User: One phenylalanine stands out at this site: an exposed aromatic in a loop just after a strand, touched by binder residues from several directions. The target is a bacterial DUF4265 domain-containing protein, and the binder is a nanobody.

Target sequence: MDEETIIDIKMYVPEEASTGTYQVIKVSEHRYKLTNNDPFSEILTYGTTIEVLPEKKDNGALVFKKVYAESDYNLVVINLPISLNETEMRVVGQMIIDEGGYWEVIFGGMGYVNLPKTSTLNVITELNKLTKAKQEN
Starting nanobody: QVQLVESGGGLVQPGGSLRLSCVASGFTVSSYSMNWFRQAPGKEREFVAGVYAGKDKAYYADSVKGRFTVSRDDAKNTVYLQMNSLKPEDTGVYYCKRDWGRSEGGLWGQGTQVTVSS

A model of the two together, with the target as the first chain:
Amino acid sequence: MDEETIIDIKMYVPEEASTGTYQVIKVSEHRYKLTNNDPFSEILTYGTTIEVLPEKKDNGALVFKKVYAESDYNLVVINLPISLNETEMRVVGQMIIDEGGYWEVIFGGMGYVNLPKTSTLNVITELNKLTKAKQEN
Amino acid sequence: QVQLVESGGGLVQPGGSLRLSCVASGFTVSSYSMNWFRQAPGKEREFVAGVYAGKDKAYYADSVKGRFTVSRDDAKNTVYLQMNSLKPEDTGVYYCKRDWGRSEGGLWGQGTQVTVSS
Repeated sequence: MDEETIIDIKMYVPEEASTGTYQVIKVSEHRYKLTNNDPFSEILTYGTTIEVLPEKKDNGALVFKKVYAESDYNLVVINLPISLNETEMRVVGQMIIDEGGYWEVIFGGMGYVNLPKTSTLNVITELNKLTKAKQEN
Repeated sequence: QVQLVESGGGLVQPGGSLRLSCVASGFTVSSYSMNWFRQAPGKEREFVAGVYAGKDKAYYADSVKGRFTVSRDDAKNTVYLQMNSLKPEDTGVYYCKRDWGRSEGGLWGQGTQVTVSS
């Protein structure tokens, strides 16, 4: 169904006076759920449902109206250690996925981790375990 | 399959300019955080600049702010790095990198050499 297809939308955010590209799933006529994080916004996060205005801008961009539903996830932004290798990333990434979470890296080293509000996983602790073990050996 | 191919490196005098290109295939650059890193001999790779969520959402290392500009051409599936006012300390191999996302691993290009020397 179209509702489960990840698409890119072009959207003007009046409060920021800017237009960006956002990755979403369409959930209804003027409502979209974000499937990634905006590194420059505290409200446009993974799992947030937004509502847009019926009218687009002249350039075809949608216009952000409001948050329709807050995300079911908590966001933690982590500066990833330079020493972290791909295997370690896959291990921690799988822990996040197993909790029902989402994660991505932005700008080469900022880990955006979205965990369900019920999760007790501490990603920083798990990262420290992996990198500490490597340094001691 | 998926790959990143950098080009545009070369030898340039201090104060000069270069424009690097990173052509992506097998995936869409607008769906990921796309970055430039560089590595000088004997040093670790360091972040230079990145772009995510459209062309107006760029982030720069302090050492290159005001001199370098990262941009993206979605129609050509290409990321650019415009480097102005080059300094000898900018010398190194420049790599294009797709960050991890949607459980897909990060992807590095092969790199392009930039040498700033009088």

Which residue is that, and what surrounds it?

Reply: It is the target's F107, counting sequentially along the chain shown, as I do for the nanobody too. Treat the structures and the binding outcomes here as computed predictions, not measurements. In the model, the binder's S33, N35, F47, Y52, Y59 and D99 all reach F107. To one side, the binder's W100 lies against the target helix residues E86, M89 and R90. To the other, the binder's K57 forms salt bridges with the target's E16 and D38. The starting design is our first baseline.

User: Start with S33D. S33 is in CDR1, resting against the target's I106 and hydrogen-bonding through its side chain to the backbone of F107. What does aspartate do there?

Reply: Predicted affinity decreases sharply, and the baseline stays as it is. The model can no longer place D33 against the target with any confidence, so there are no new contacts to read. A likely reason is that aspartate is larger than serine and brings a charge next to greasy I106.

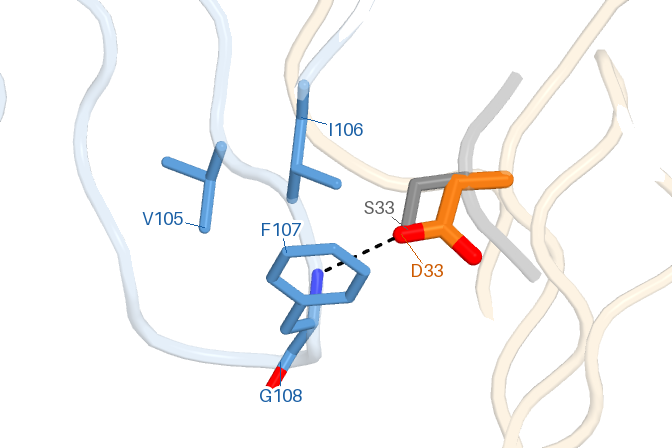
S33D near the target's V105, I106, F107 and G108, with the old side chain gray, the new one orange and the target's residues blue. Dashes in these pictures mark polar contacts in a single prediction; a bond that most other predictions lack is treated as absent in the text.

User: Next, R102P in CDR3. R102 hydrogen-bonds to the target's Q23. Does proline cost anything?

Reply: Predicted binding is essentially unchanged, so R102 stays in the baseline. P102 gives up the bond to Q23 but lies against the target's Y102 and W103, and its backbone hydrogen-bonds to the target's R90. The new nonpolar contacts probably offset the lost polar one.

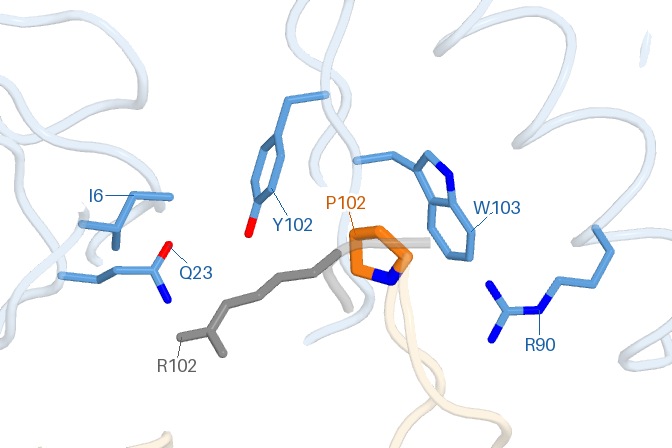
R102P near the target's I6, Q23, R90, Y102 and W103.

User: What about D99P, also in CDR3? D99 sits against the target's V105, and its side chain hydrogen-bonds to the backbone of F107 and G108.

Reply: This substitution is predicted to be very harmful, and it is not kept. The model finds no reliable placement for P99. Proline's side chain is nonpolar and cannot replace aspartate's hydrogen bonds, which is probably part of the problem.

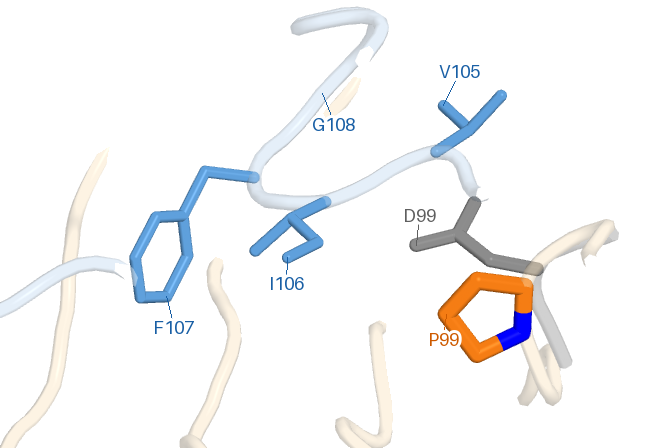
D99P near the target's V105, I106, F107 and G108.

User: Now a double variant, V51I + G105Y. V51, in CDR2, only grazes F107, and G105, in CDR3, makes slight contact with the target's E86 and R90. Does the added bulk pay?

Reply: The pair comes out behind the baseline in the prediction, and neither substitution is carried forward. I51 still only grazes F107, while Y105 now lies against E86 and R90. More contact without better predicted binding is a puzzle that the modelled contacts don't resolve, and the two changes can't be separated.

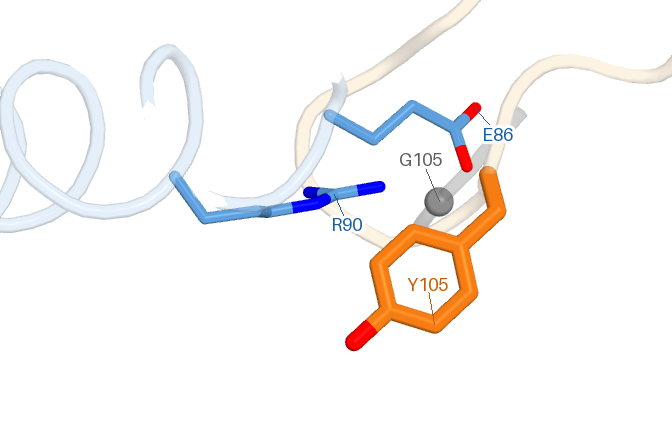
G105Y, from the V51I + G105Y variant, near the target's E86 and R90.

User: Another pair: S31R + S103R. S31, in CDR1, has a slight contact with the target's Q23. S103, in CDR3, has a slight one with I97. What do two arginines do?

Reply: Predicted affinity increases, so the baseline now carries R31 and R103. R31 forms a salt bridge with the target's D8 and lies against Q23. R103 has no lasting contact of its own, though neighbouring R102 now hydrogen-bonds to the target's T35. The opposite charges of R31 and D8 plausibly help, but this variant alone can't divide the credit.

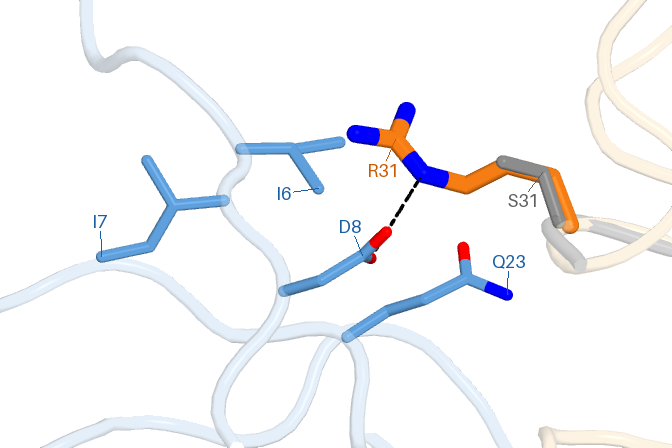
S31R, from the S31R + S103R variant, near the target's I6, I7, D8 and Q23.

User: On that baseline, consider Y59G + D99S. Y59, in CDR2, rests against F107; D99 touches V105 and hydrogen-bonds to the backbone of F107 and G108.

Reply: Together they are predicted to weaken binding severely, and the baseline stands. G59 hardly meets F107, S99 hydrogen-bonds to the backbone of V105 instead, and the whole binder shifts. W100 also loses its contact with V105. Removing an aromatic ring and a charge at once probably loosens the fit around F107, but the blame can't be divided.

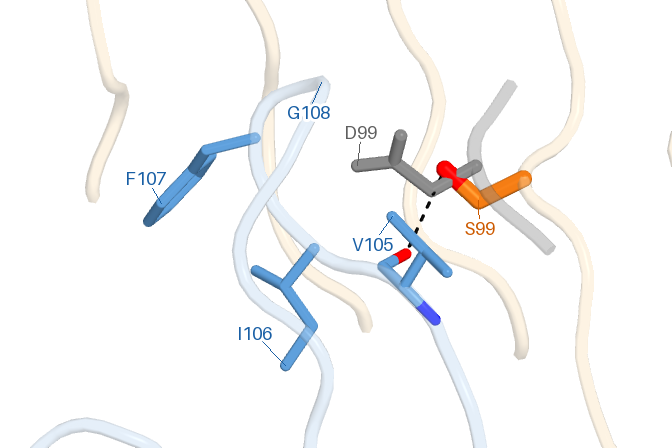
D99S, from the Y59G + D99S variant, near the target's V105, I106, F107 and G108.

User: A gentler-looking one is A53S, in CDR2. A53 pairs backbone to backbone with the target's T21.

Reply: Predicted binding stays about level, and A53 is retained. S53 keeps the same backbone pairing with T21. Since that bond doesn't involve the side chain, a change this small probably leaves it undisturbed.

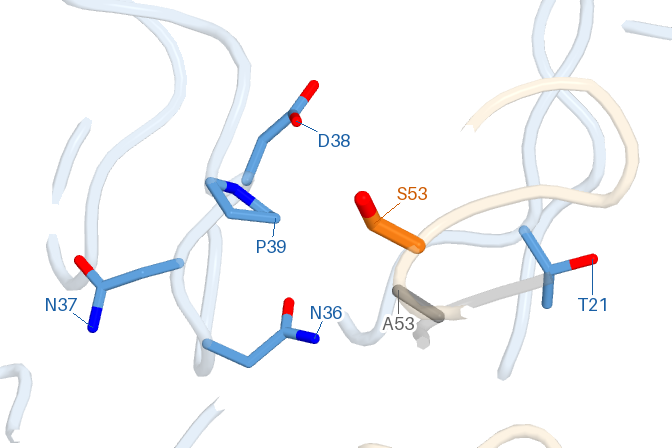
A53S near the target's T21, N36, N37, D38 and P39.

User: Then R31K + G50I. R31 holds its salt bridge with D8 and its contact with Q23, while G50, in CDR2, just grazes F107. Is lysine's charge enough?

Reply: The pair falls far behind the baseline in the prediction and is dropped. Neither K31 nor I50 can be placed confidently. Lysine keeps the positive charge, whereas isoleucine adds bulk where glycine had no side chain, so crowding is a possible cause. The variant doesn't isolate it, and so doesn't settle the lysine question.

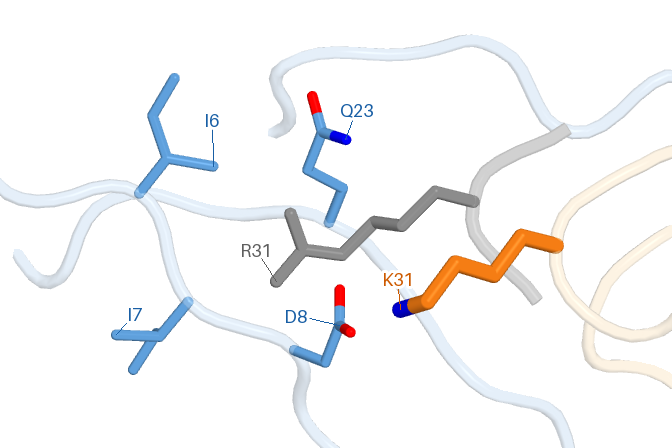
R31K, from the R31K + G50I variant, near the target's I6, I7, D8 and Q23.

User: Let's look at Y52D in CDR2. Y52 hydrogen-bonds to the target's N36 and E104 and rests against P39, E104, I106 and F107.

Reply: Predicted affinity decreases, and Y52 stays. D52 keeps contact only with P39 and F107, and both hydrogen bonds disappear. The binder's G54 does gain a backbone pairing with T21. Aspartate lacks the aromatic ring, and its negative charge is probably unwelcome near the target's own E104.

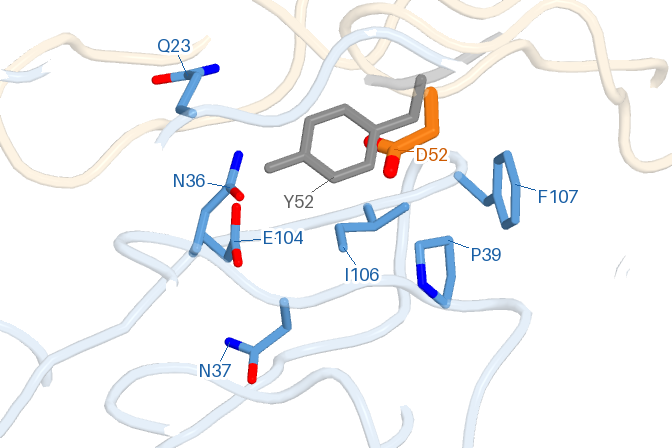
Y52D near the target's Q23, N36, N37, P39, E104, I106 and F107.

User: Back to position 33 with S33L. The serine still rests against I106 and hydrogen-bonds to the backbone of F107. Would a greasy side chain suit I106 better?

Reply: No: the substitution is predicted to be strongly harmful, and serine remains. L33 has no dependable placement in the model. Leucine removes the charge that D33 had but is still larger than serine, so limited room is the reason that fits both variants.

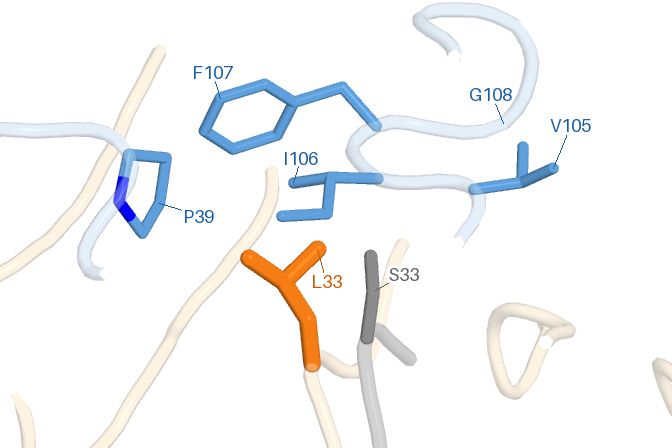
S33L near the target's P39, V105, I106, F107 and G108.

User: And R31N, on its own this time? R31 has the salt bridge with D8 and the contact with Q23.

Reply: This variant is predicted to weaken binding, so R31 is kept. N31 makes only slight contact with D8. Elsewhere, K55 reaches the target's F40 and Y59 reaches M110, but W100 loses its backbone pairing with V105. Asparagine is polar but uncharged, so the lost charge attraction to D8 is a likely reason.

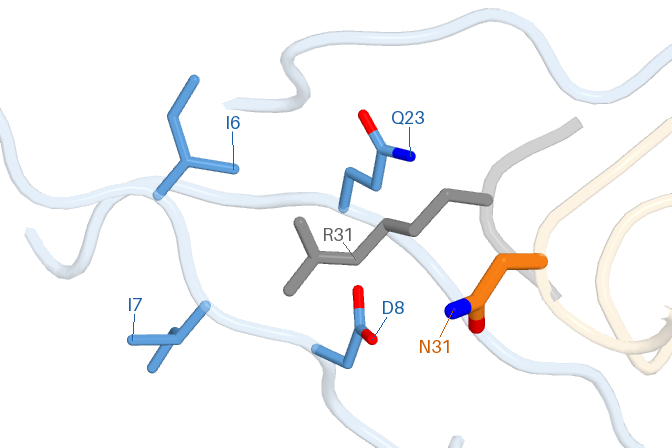
R31N near the target's I6, I7, D8 and Q23.

User: Can a long, nonpolar side chain work at 99? In D99M, the aspartate being replaced touches V105 and hydrogen-bonds to the backbone of F107 and G108.

Reply: Predicted binding is greatly reduced, and D99 stays. M99 does lie against V105 and G108, but it can't form the aspartate's hydrogen bonds. S33 and N35 lose theirs to the target's backbone as well. Greasy contact apparently doesn't make up for the missing polar group.

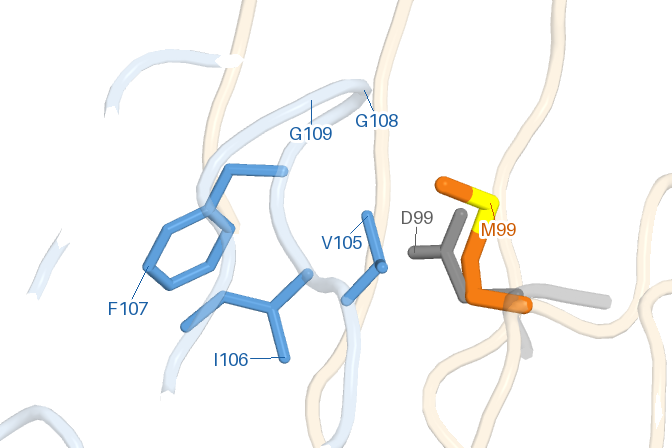
D99M near the target's V105, I106, F107, G108 and G109.

User: Next is Y52I + G54Y, which moves the aromatic ring two positions along CDR2. Y52 has its bonds to N36 and E104 and its broad contact with P39, E104, I106 and F107; G54 only skims T21.

Reply: The pair comes out far behind in the prediction, and the baseline is unchanged. I52 touches F40 and F107 but loses the hydrogen bonds, while Y54 settles against T21. R31 also loses its contact with Q23. Isoleucine has no polar group to replace tyrosine's, which probably hurts, though the share due to Y54 is unknown.

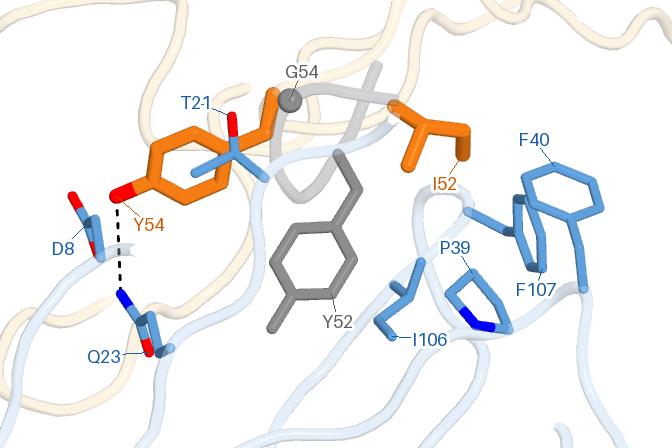
Y52I + G54Y near the target's D8, T21, Q23, P39, F40, I106 and F107.

User: How about N35G in CDR1? N35 rests against F107, and its side chain hydrogen-bonds to the backbone of G108. Glycine would give up both.

Reply: Even so, the substitution is predicted to be helpful, and G35 joins R31 and R103 in the baseline. G35 has no lasting contact itself. F47 now touches G108, and Y52 adds contact with the target's N37, including a hydrogen bond to its backbone. Some bonds from S33 and D99 are lost. Perhaps the smaller residue lets its neighbours settle better, but the contacts are mixed.

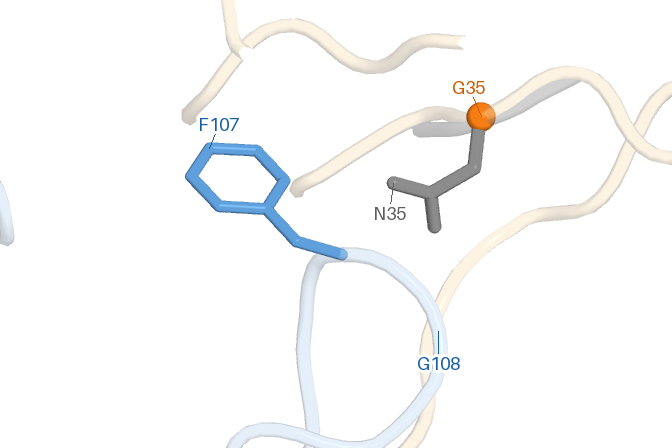
N35G near the target's F107 and G108.

User: R103S puts the original serine back in CDR3. R103 shows no lasting contact with the target, so does it matter?

Reply: It seems to: predicted affinity decreases, and R103 stays. S103 has no lasting contact either, so the modelled contacts don't explain the loss. The result does suggest that R103 contributes something in this baseline.

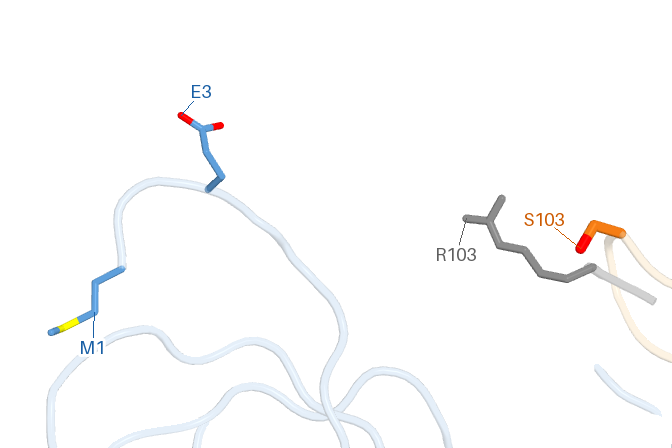
R103S near the target's M1 and E3.

User: Then its neighbour, R102S. By now R102 rests against the target's I97, Y102 and W103, hydrogen-bonds to the backbone of the target's G101, and pairs backbone to backbone with W103.

Reply: The serine comes out ahead in the prediction, so S102 enters the baseline with R31, G35 and R103. It keeps the backbone pairing with W103 and the contact with the target's Y102, and its side chain now hydrogen-bonds to W103. A small polar side chain probably suits this spot, where the arginine's length and charge seem unnecessary.

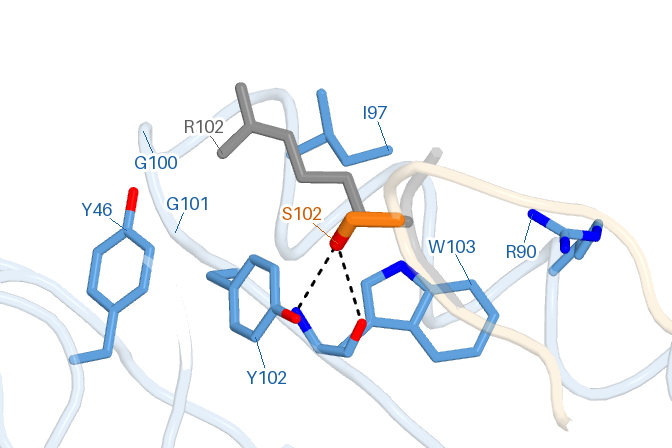
R102S near the target's Y46, R90, I97, G100, G101, Y102 and W103.

User: And Y59D in CDR2? Y59 rests against F107 and M110.

Reply: Predicted binding is reduced, and Y59 stays. D59 still touches F107 but loses M110, and both F37 and F47 lose contact with G108. A small charged group is probably a poor match for two nonpolar neighbours.

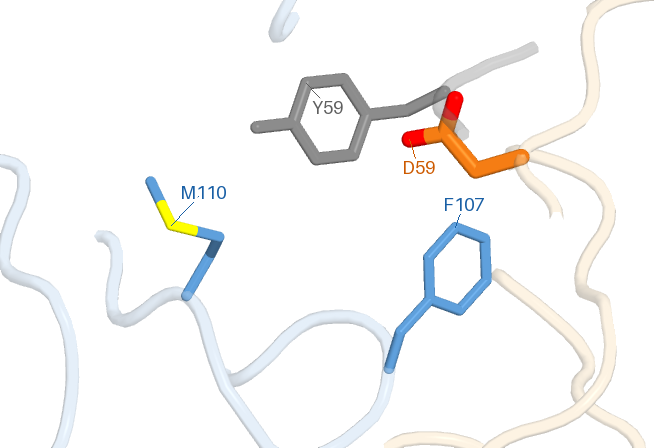
Y59D near the target's F107 and M110.

User: Where does that leave the design?

Reply: The best design is the last baseline, which carries S31R, N35G, R102S and S103R. Its predicted affinity is far above that of the starting design.

Final nanobody: QVQLVESGGGLVQPGGSLRLSCVASGFTVSRYSMGWFRQAPGKEREFVAGVYAGKDKAYYADSVKGRFTVSRDDAKNTVYLQMNSLKPEDTGVYYCKRDWGSREGGLWGQGTQVTVSS

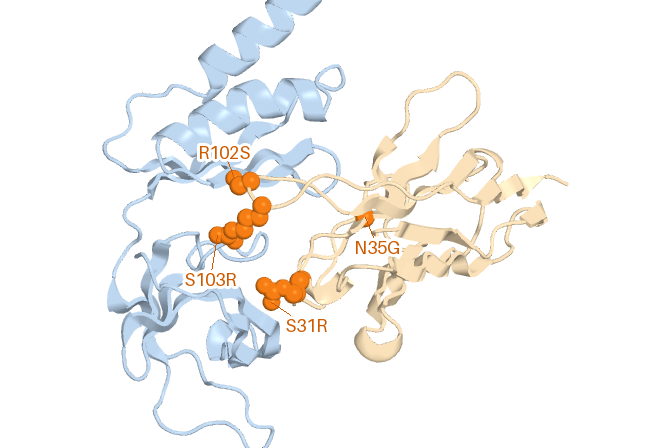
The whole final complex, with the target pale blue, the binder pale orange and the side chains that differ from the start shown as orange spheres.

User: So what does this target want from a binder?

Reply: Around F107, the predictions favor a close fit. Position 33 wants a small residue: serine is kept, while aspartate and leucine both fail badly. Position 35 does better with glycine than with asparagine. Position 99 favors aspartate, whose side chain hydrogen-bonds to the target's backbone; proline and methionine are both predicted to be very harmful, and serine failed only alongside Y59G.

In CDR2, keep tyrosine at 52, where it combines an aromatic ring with hydrogen bonds to N36 and E104. Aspartate is worse there, and isoleucine did badly in a pair. Keep tyrosine at 59 too, against F107 and M110. Position 53 tolerates alanine or serine, since its contact runs through the backbone.

At the edges, arginine at 31 suits the target's acidic D8, and losing that charge to asparagine costs predicted affinity. Lysine there remains an open question. Arginine at 103 is also favored, for reasons the contacts don't make clear. At 102, a small polar serine beats arginine, and proline merely matched arginine in the starting design.

W100, against E86, M89 and V105, looks important from its contacts but was never substituted. Avoid bulk near F107 at position 33, avoid negative charge at 52 and 59, and don't assume that extra contact means better binding: the variant with Y105 gained contacts and still fell behind.